Nanobody design against a Nitrospirillum DUF7336 protein

The target was the DUF7336 domain-containing protein from Nitrospirillum, possibly a single domain of it.

Target sequence: MNTVYLLYHCYSTEYGENQKMIGVFSDYGKCQHAIEEISDKPGFVDHIDGFNIVEIPMDKTKSDFYLTLIED

Starting nanobody, numbered sequentially along the chain: QVQLQESGGGLVQAGGSLRLSCAASGSTFGIIIMDWDRQAPGKQRELVATISSSGRAAYADSVKGRFTISRDNAKNTVYLQMNSLKPEDTAVYYCNALQSKSKYYRVLYWGQGTQVTVSS

In silico complex, binder last:
Amino acid sequence: MNTVYLLYHCYSTEYGENQKMIGVFSDYGKCQHAIEEISDKPGFVDHIDGFNIVEIPMDKTKSDFYLTLIED
Amino acid sequence: QVQLQESGGGLVQAGGSLRLSCAASGSTFGIIIMDWDRQAPGKQRELVATISSSGRAAYADSVKGRFTISRDNAKNTVYLQMNSLKPEDTAVYYCNALQSKSKYYRVLYWGQGTQVTVSS
Repeated sequence: MNTVYLLYHCYSTEYGENQKMIGVFSDYGKCQHAIEEISDKPGFVDHIDGFNIVEIPMDKTKSDFYLTLIED
Repeated sequence: QVQLQESGGGLVQAGGSLRLSCAASGSTFGIIIMDWDRQAPGKQRELVATISSSGRAAYADSVKGRFTISRDNAKNTVYLQMNSLKPEDTAVYYCNALQSKSKYYRVLYWGQGTQVTVSS
């Protein structure tokens, strides 16, 4: 197994960004199940677009996981 | 799958220049960010430069004014122009790409790296 799946949730308000690491999973389907289990809870239900699954190489370092990268 | 091919590394004297290239191939639709990291022996990996699909760029403070990242979206290729090179720029330089597969799903691809050595 050469990759893992990082699940996090992020959204922005006028007061700043809110970011939560939800978990690291062995496959995409487990991430989807986790999203389904929590998507109607406070903090998530109004920010469904904030879920992110990132497939990442195992055993590699990275200076940033694209949580704060430039976007437009 | 996306494959990243770095090129342009090598040995150069201090004050010199190099241009790194990273070509993305395969199923490249949806690449939203490409960047360069570097890692010197015994040091932590650090971000050098990043560029979005719209061409917005950011740089580490240690390379601002000396390095320029640019992108050719038609070729799915990112470049790192490195000027005024210093011995402390010696490192393996890695290309990375972030691909948006769907609303919730992104994939991070890492290149194998290219060695840059700056002699004094």

All structures and binding effects described here came from computation rather than measurement.

1. With the starting nanobody as the reference, the first change was R106F in CDR3. R106 hydrogen-bonded to target N52 and lay against V54, while its backbone paired with target I53 and E55. Predicted affinity decreased. The variant had no reliable pose, so the ring's contacts could not be read.

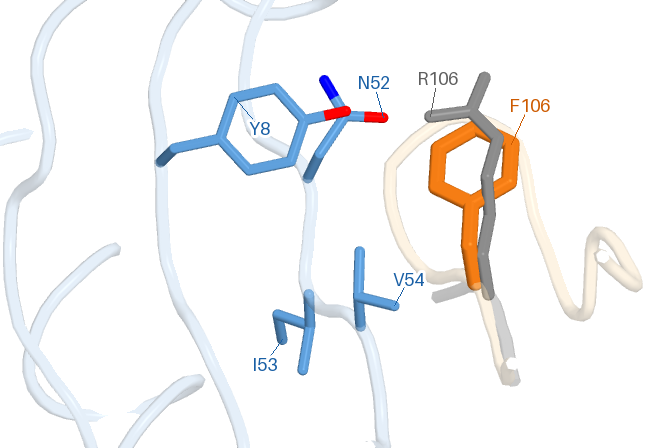
R106F overlaid on the reference pose, with the old side chain gray, the new one orange, and target Y8, N52, I53 and V54 blue. Here and below, any dashes link polar atoms that lie close in one sampled model; some don't hold up in repeat predictions, and the text doesn't count them.

2. R106N replaced the same arginine, beside target N52 and V54, with a short, neutral amide. This was predicted to be harmful, and no dependable complex emerged. Asparagine may have been too short and polar to cover V54.

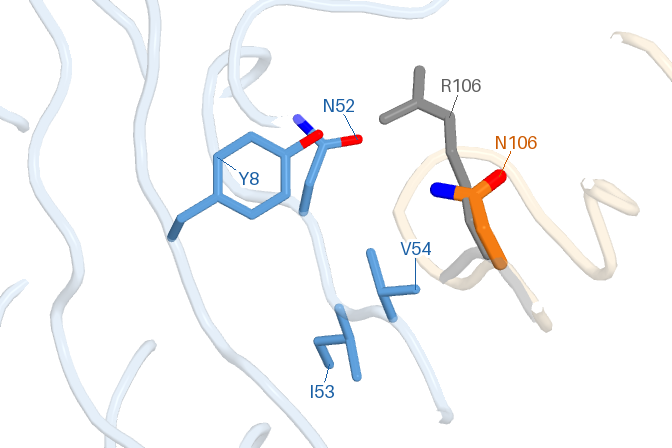
R106N with target Y8, N52, I53 and V54.

3. D35Q in CDR1 was combined with Y104G in CDR3. D35 formed a salt bridge with target K62 and a hydrogen bond to Y66; Y104 rested on target D49 and F51 and paired with the I53 backbone. Together the changes were expected to reduce affinity, and the pose was uncertain. Either the lost charge or a more flexible loop could have been responsible.

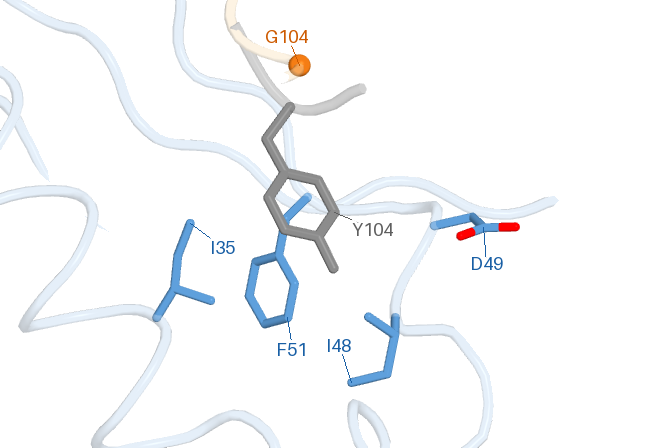
Y104G overlaid on the reference pose, near target D49 and F51.

4. Y105D exchanged a CDR3 tyrosine that nestled against target Y5, Y28 and I53 and hydrogen-bonded to E55. Predicted affinity fell, with no convincing placement of the nanobody. Aspartate probably suited this spot poorly, removing a ring from an aromatic patch and putting negative charge near target E55.

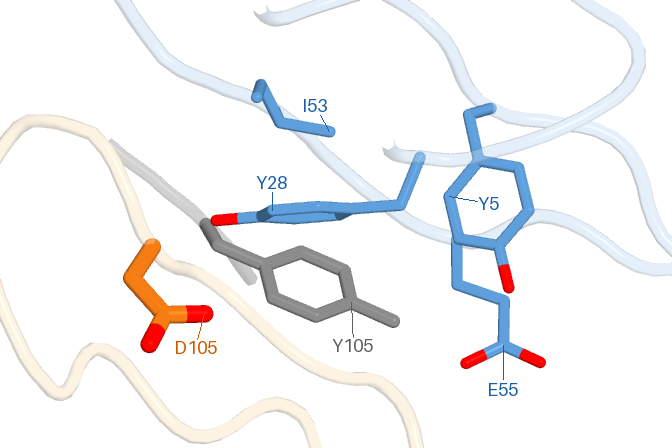
Y105D with target Y5, Y28, I53 and E55.

5. R106Y put a phenolic ring in place of the arginine that touched target N52 and V54. The change was predicted to be harmful. No trustworthy pose was available to show why.

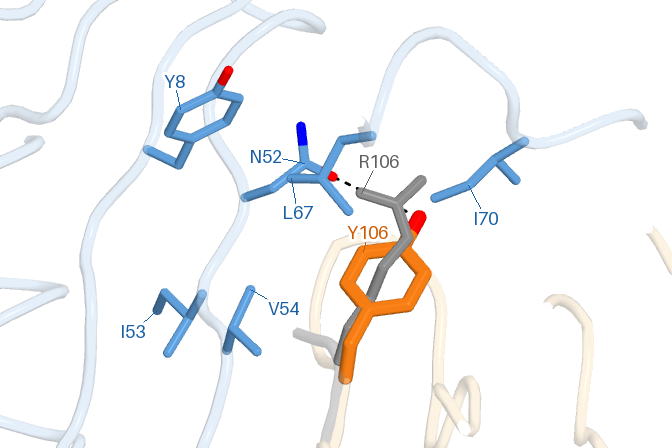
R106Y with target N52, I53, V54, L67 and I70.

6. R106Q was paired with L108D, also in CDR3. R106 contacted target N52 and V54, while L108 leaned on target I56, K62 and Y66 and bonded to the E55 backbone. Predicted affinity dropped, and the binding geometry was unresolved. A carboxylate in the leucine's largely nonpolar surroundings could have been costly, though the glutamine may have contributed.

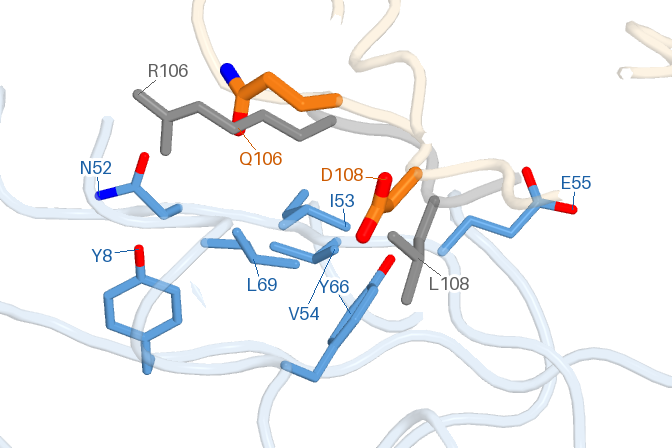
R106Q and L108D with target N52, V54, E55 and Y66.

7. Y104D and L108K introduced charges where the tyrosine met target D49 and F51 and the leucine met target I56, K62 and Y66. The pair was expected to reduce affinity. The pose was unreliable, but each new residue may have faced a like charge on the target, D49 for the aspartate and K62 for the lysine.

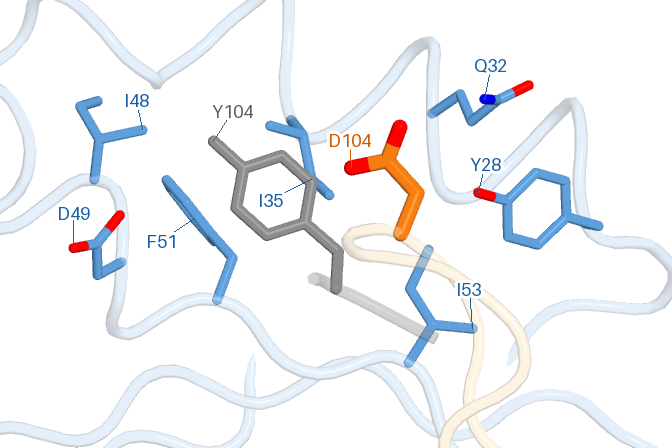
Y104D overlaid on the reference pose, near target D49, F51 and I53.

8. I32K altered a CDR1 residue that had no consistent contact with the target. Predicted affinity increased, and this variant became the reference. K32 only grazed target D72. Elsewhere, binder L108 gained contact with target F65, while binder I33 and D35 lost their packing against L69 and Y66, respectively. A positive charge may have complemented the target's acidic tail, although so faint a contact did not fully explain the gain.

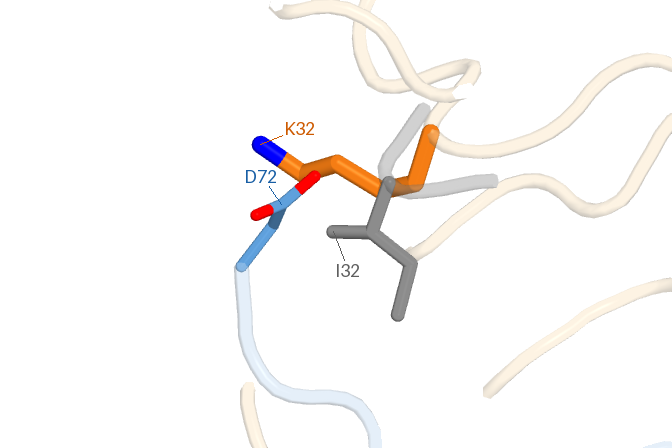
I32K with target D72.

9. V107L lengthened the CDR3 side chain that rested on target E55. Predicted affinity decreased sharply, and no credible pose remained. Valine's branching close to the backbone favors an extended strand, so it may have supported the backbone pairing on either side better than leucine did.

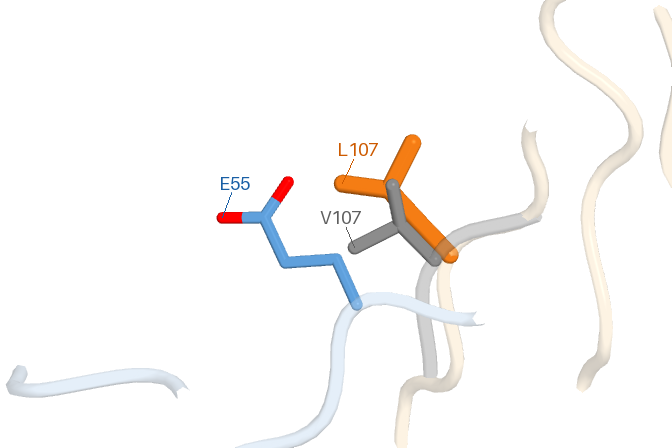
V107L with target E55.

10. D35N neutralized the aspartate that formed a salt bridge with target K62 and a hydrogen bond to Y66. This was predicted to be very harmful, and the complex could not be placed with confidence. Since asparagine is nearly the same size and still forms hydrogen bonds, the negative charge was probably what mattered.

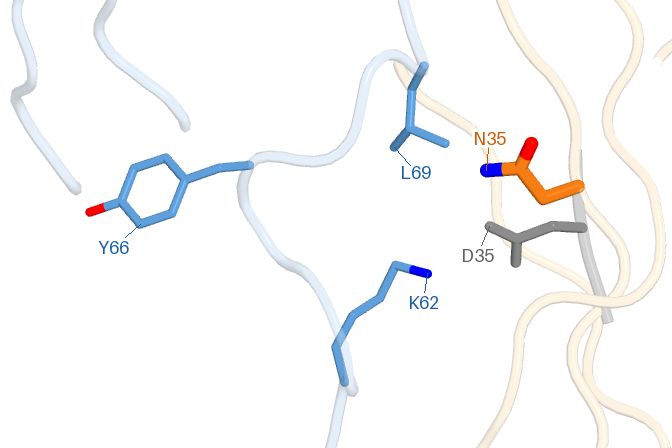
D35N with target K62, Y66 and L69.

11. Y104F came together with R106P. In this reference, Y104 hydrogen-bonded to target D49, and R106 touched target N52 and I70 while pairing with the I53 and E55 backbone. The combination was expected to reduce affinity greatly and gave no dependable pose. Proline lacks the amide hydrogen used in strand pairing and phenylalanine lacks the hydroxyl, so either could have done the damage.

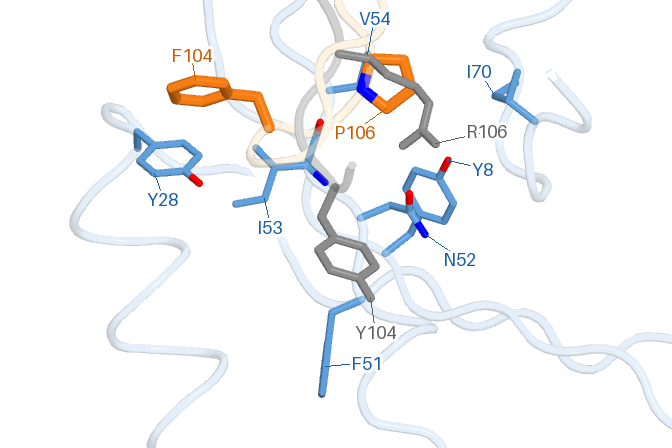
R106P and Y104F overlaid on the reference pose, near target F51, N52, I53, V54 and I70.

12. Y104H and L108A made both side chains smaller. Y104 bonded to and lay against target D49, and L108 touched target K62, F65 and Y66. The pair was predicted to be helpful, and both changes joined I32K in the reference. H104 hydrogen-bonded to target N52 and the backbone of D49 and F51, keeping its pairing with I53. A108 retained the backbone bond to target E55 and sat against I56 and Y66. Binder W110 also reached Y66, and binder S52 bonded to D72. Histidine may have matched its polar surroundings better, or alanine allowed a closer fit; their effects were not separated.

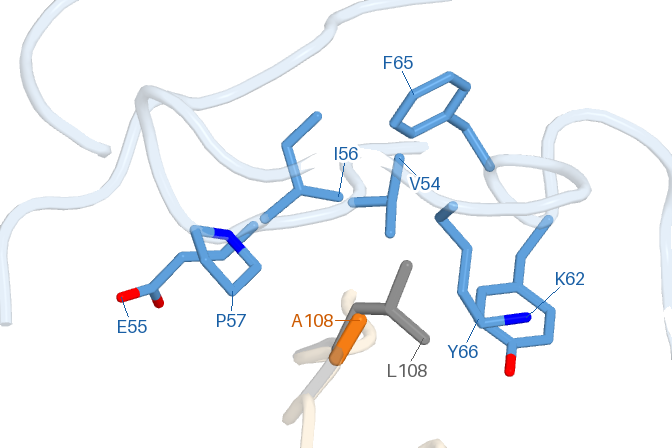
L108A with target E55, I56, K62, F65 and Y66.

13. R56K in CDR2 was combined with V107L. R56 only brushed target E71 and D72, and V107 lay on target E55. Predicted affinity fell steeply, leaving the pose uncertain. V107L had been very harmful alone in the round 9 prediction, so it was the likelier cause, and little could be concluded about the lysine.

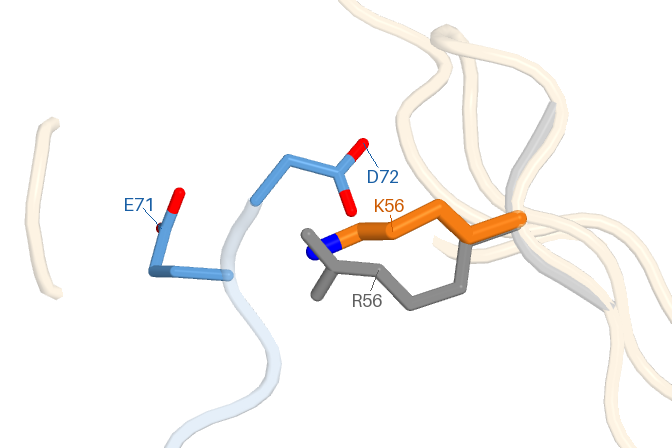
R56K overlaid on the reference pose, near target E71 and D72.

14. R106Y was tried with V107K. R106 bonded to target N52 and the I53 and E55 backbone, and V107 rested on E55. The changes were expected to reduce affinity. Y106 kept the backbone pairing and lay against target V54 and I70, while K107 formed a salt bridge with E55. However, the nanobody shifted: its D37 traded a salt bridge with target K62 for one with K60, and its D35 lost the bond to Y66. These losses may have outweighed the attractive new contacts.

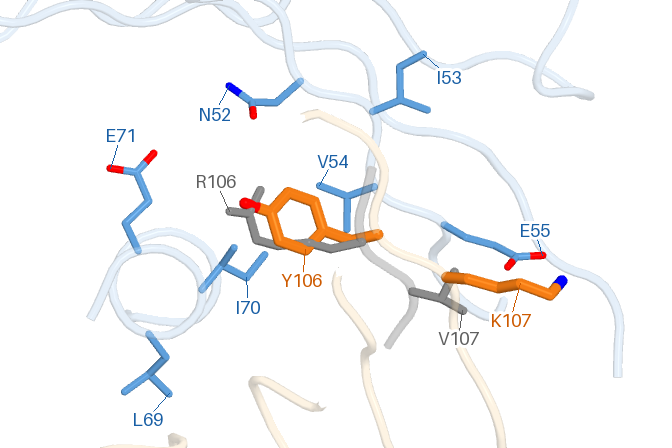
R106Y and V107K with target N52, V54, E55 and I70.

15. L98F and A108V enlarged CDR3 residues that both touched target Y66, the alanine also meeting I56. Predicted affinity decreased substantially. F98 made only a glancing contact with target K62, and V108 touched I56 and P57. Neither retained Y66, and binder D35 lost its hydrogen bond to that tyrosine. Extra bulk at either position may have disturbed the fit.

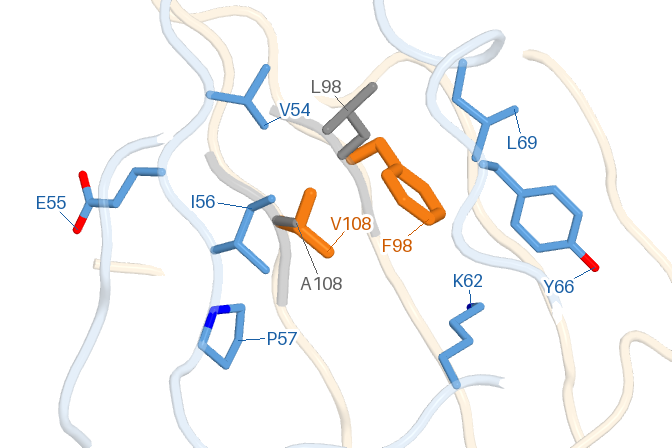
A108V and L98F with target I56, P57, K62 and Y66.

16. A108P replaced the alanine that bonded to the target E55 backbone and sat against I56 and Y66. This was predicted to be strongly harmful. P108 touched only target V54, the pose moved, and binder D35 lost its links to both K62 and Y66. The backbone bond to E55 also disappeared, most likely because proline has no amide hydrogen to donate.

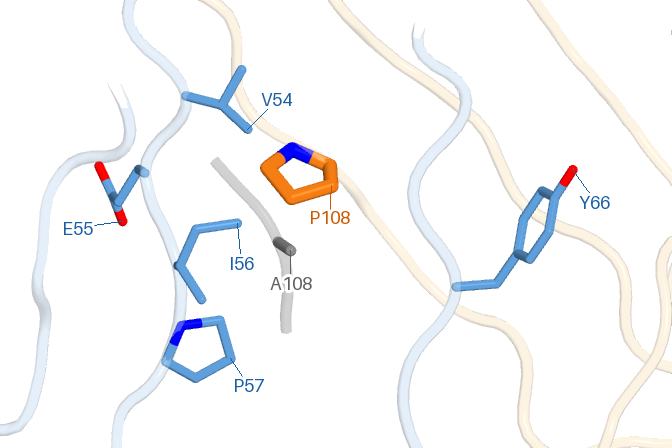
A108P with target V54, E55, I56, P57 and Y66.

17. A108Y put a large ring in the same position, next to target I56 and Y66. Predicted affinity declined. Y108 preserved the E55 backbone bond, contacted target V54, K62 and F65, and hydrogen-bonded to the Y66 backbone. Yet binder D35 lost its bond to target Y66, and binder R106 its bond to N52. The ring apparently found room at its neighbors' expense.

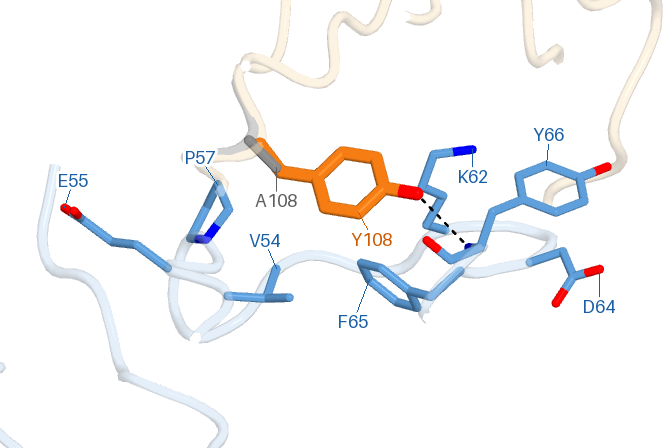
A108Y with target V54, E55, K62, F65 and Y66.

18. Y105D was tested on the current reference, where the tyrosine still contacted target Y5, Y28, I53 and E55. It was expected to reduce affinity severely, and no reliable pose was found. As in round 4, lost aromatic packing and repulsion from target E55 were plausible causes.

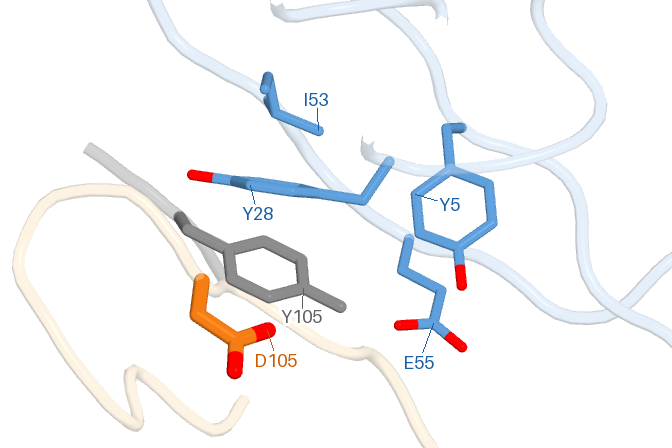
Y105D overlaid on the reference pose, with target Y5, Y28, I53 and E55.

19. R106F was revisited, now alongside K32, H104 and A108. The arginine bonded to target N52 and paired with the I53 and E55 backbone. Predicted affinity increased greatly, and the change was kept. F106 preserved the pairing and packed against target N52, V54 and I70. Binder K32 and I33 gained contact with target I70 and L69, respectively, although the bonds from binder D35 to Y66 and binder S52 to D72 were lost. The ring probably drew these nonpolar surfaces together. The opposite prediction in round 1 suggested that it depended on one or more of the intervening changes.

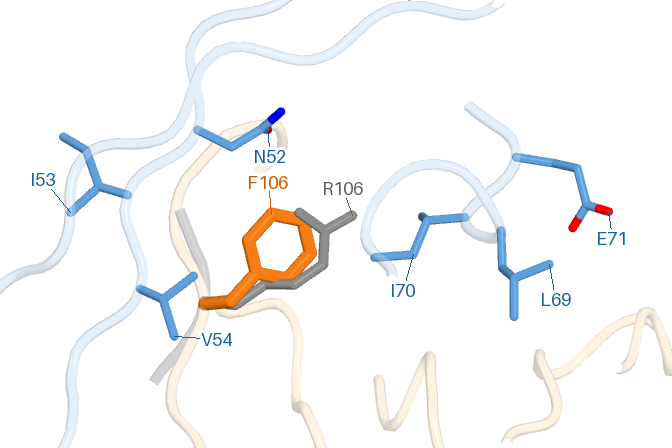
R106F with target N52, I53, V54, L69 and I70.

The best design carried I32K, Y104H, R106F and L108A. Its predicted affinity was far higher than that of the starting nanobody, and its interface was modelled with confidence.

Final sequence: QVQLQESGGGLVQAGGSLRLSCAASGSTFGIKIMDWDRQAPGKQRELVATISSSGRAAYADSVKGRFTISRDNAKNTVYLQMNSLKPEDTAVYYCNALQSKSKHYFVAYWGQGTQVTVSS

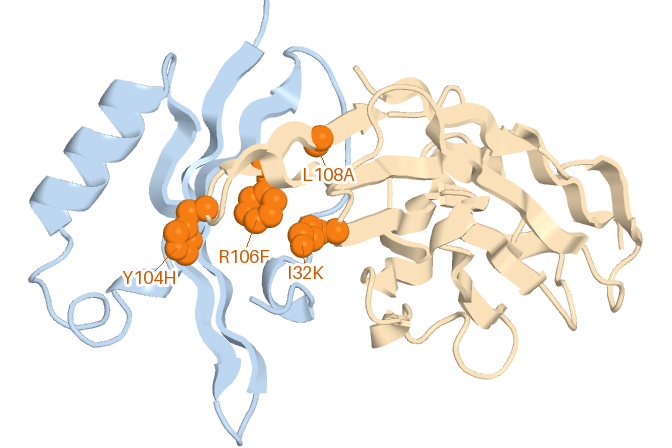
The final complex, with the target pale blue, the nanobody pale orange and the changed side chains as orange spheres.

Overall, the predictions favored a CDR3 that paired with the target strand at I53 and E55 through the backbone of binder positions 104, 106 and 108. Along that stretch, the preferred residues were histidine at 104, by target D49, F51 and N52; tyrosine at 105, against target Y5, Y28 and I53; and valine at 107. Phenylalanine at 106 covered target V54 and I70, but was favored only once the other changes were present. At 108, small alanine fared better than valine or tyrosine.

Outside that strand, the predictions favored a negative charge at binder 35 for target K62, and lysine at 32 near the target's tail. Binder D37, R45 and W110 also gripped the target's K60 to S63 loop in the final model, but were never varied.

The changes to avoid, by these predictions, were proline in the paired strand, aspartate at 105, leucine at 107 and neutralizing D35. Charged residues at 104 or 108 were also disfavored, though tested only in combinations. New contacts alone did not raise predicted affinity: several variants made them and still lost ground as the fit around target K62 and Y66 changed.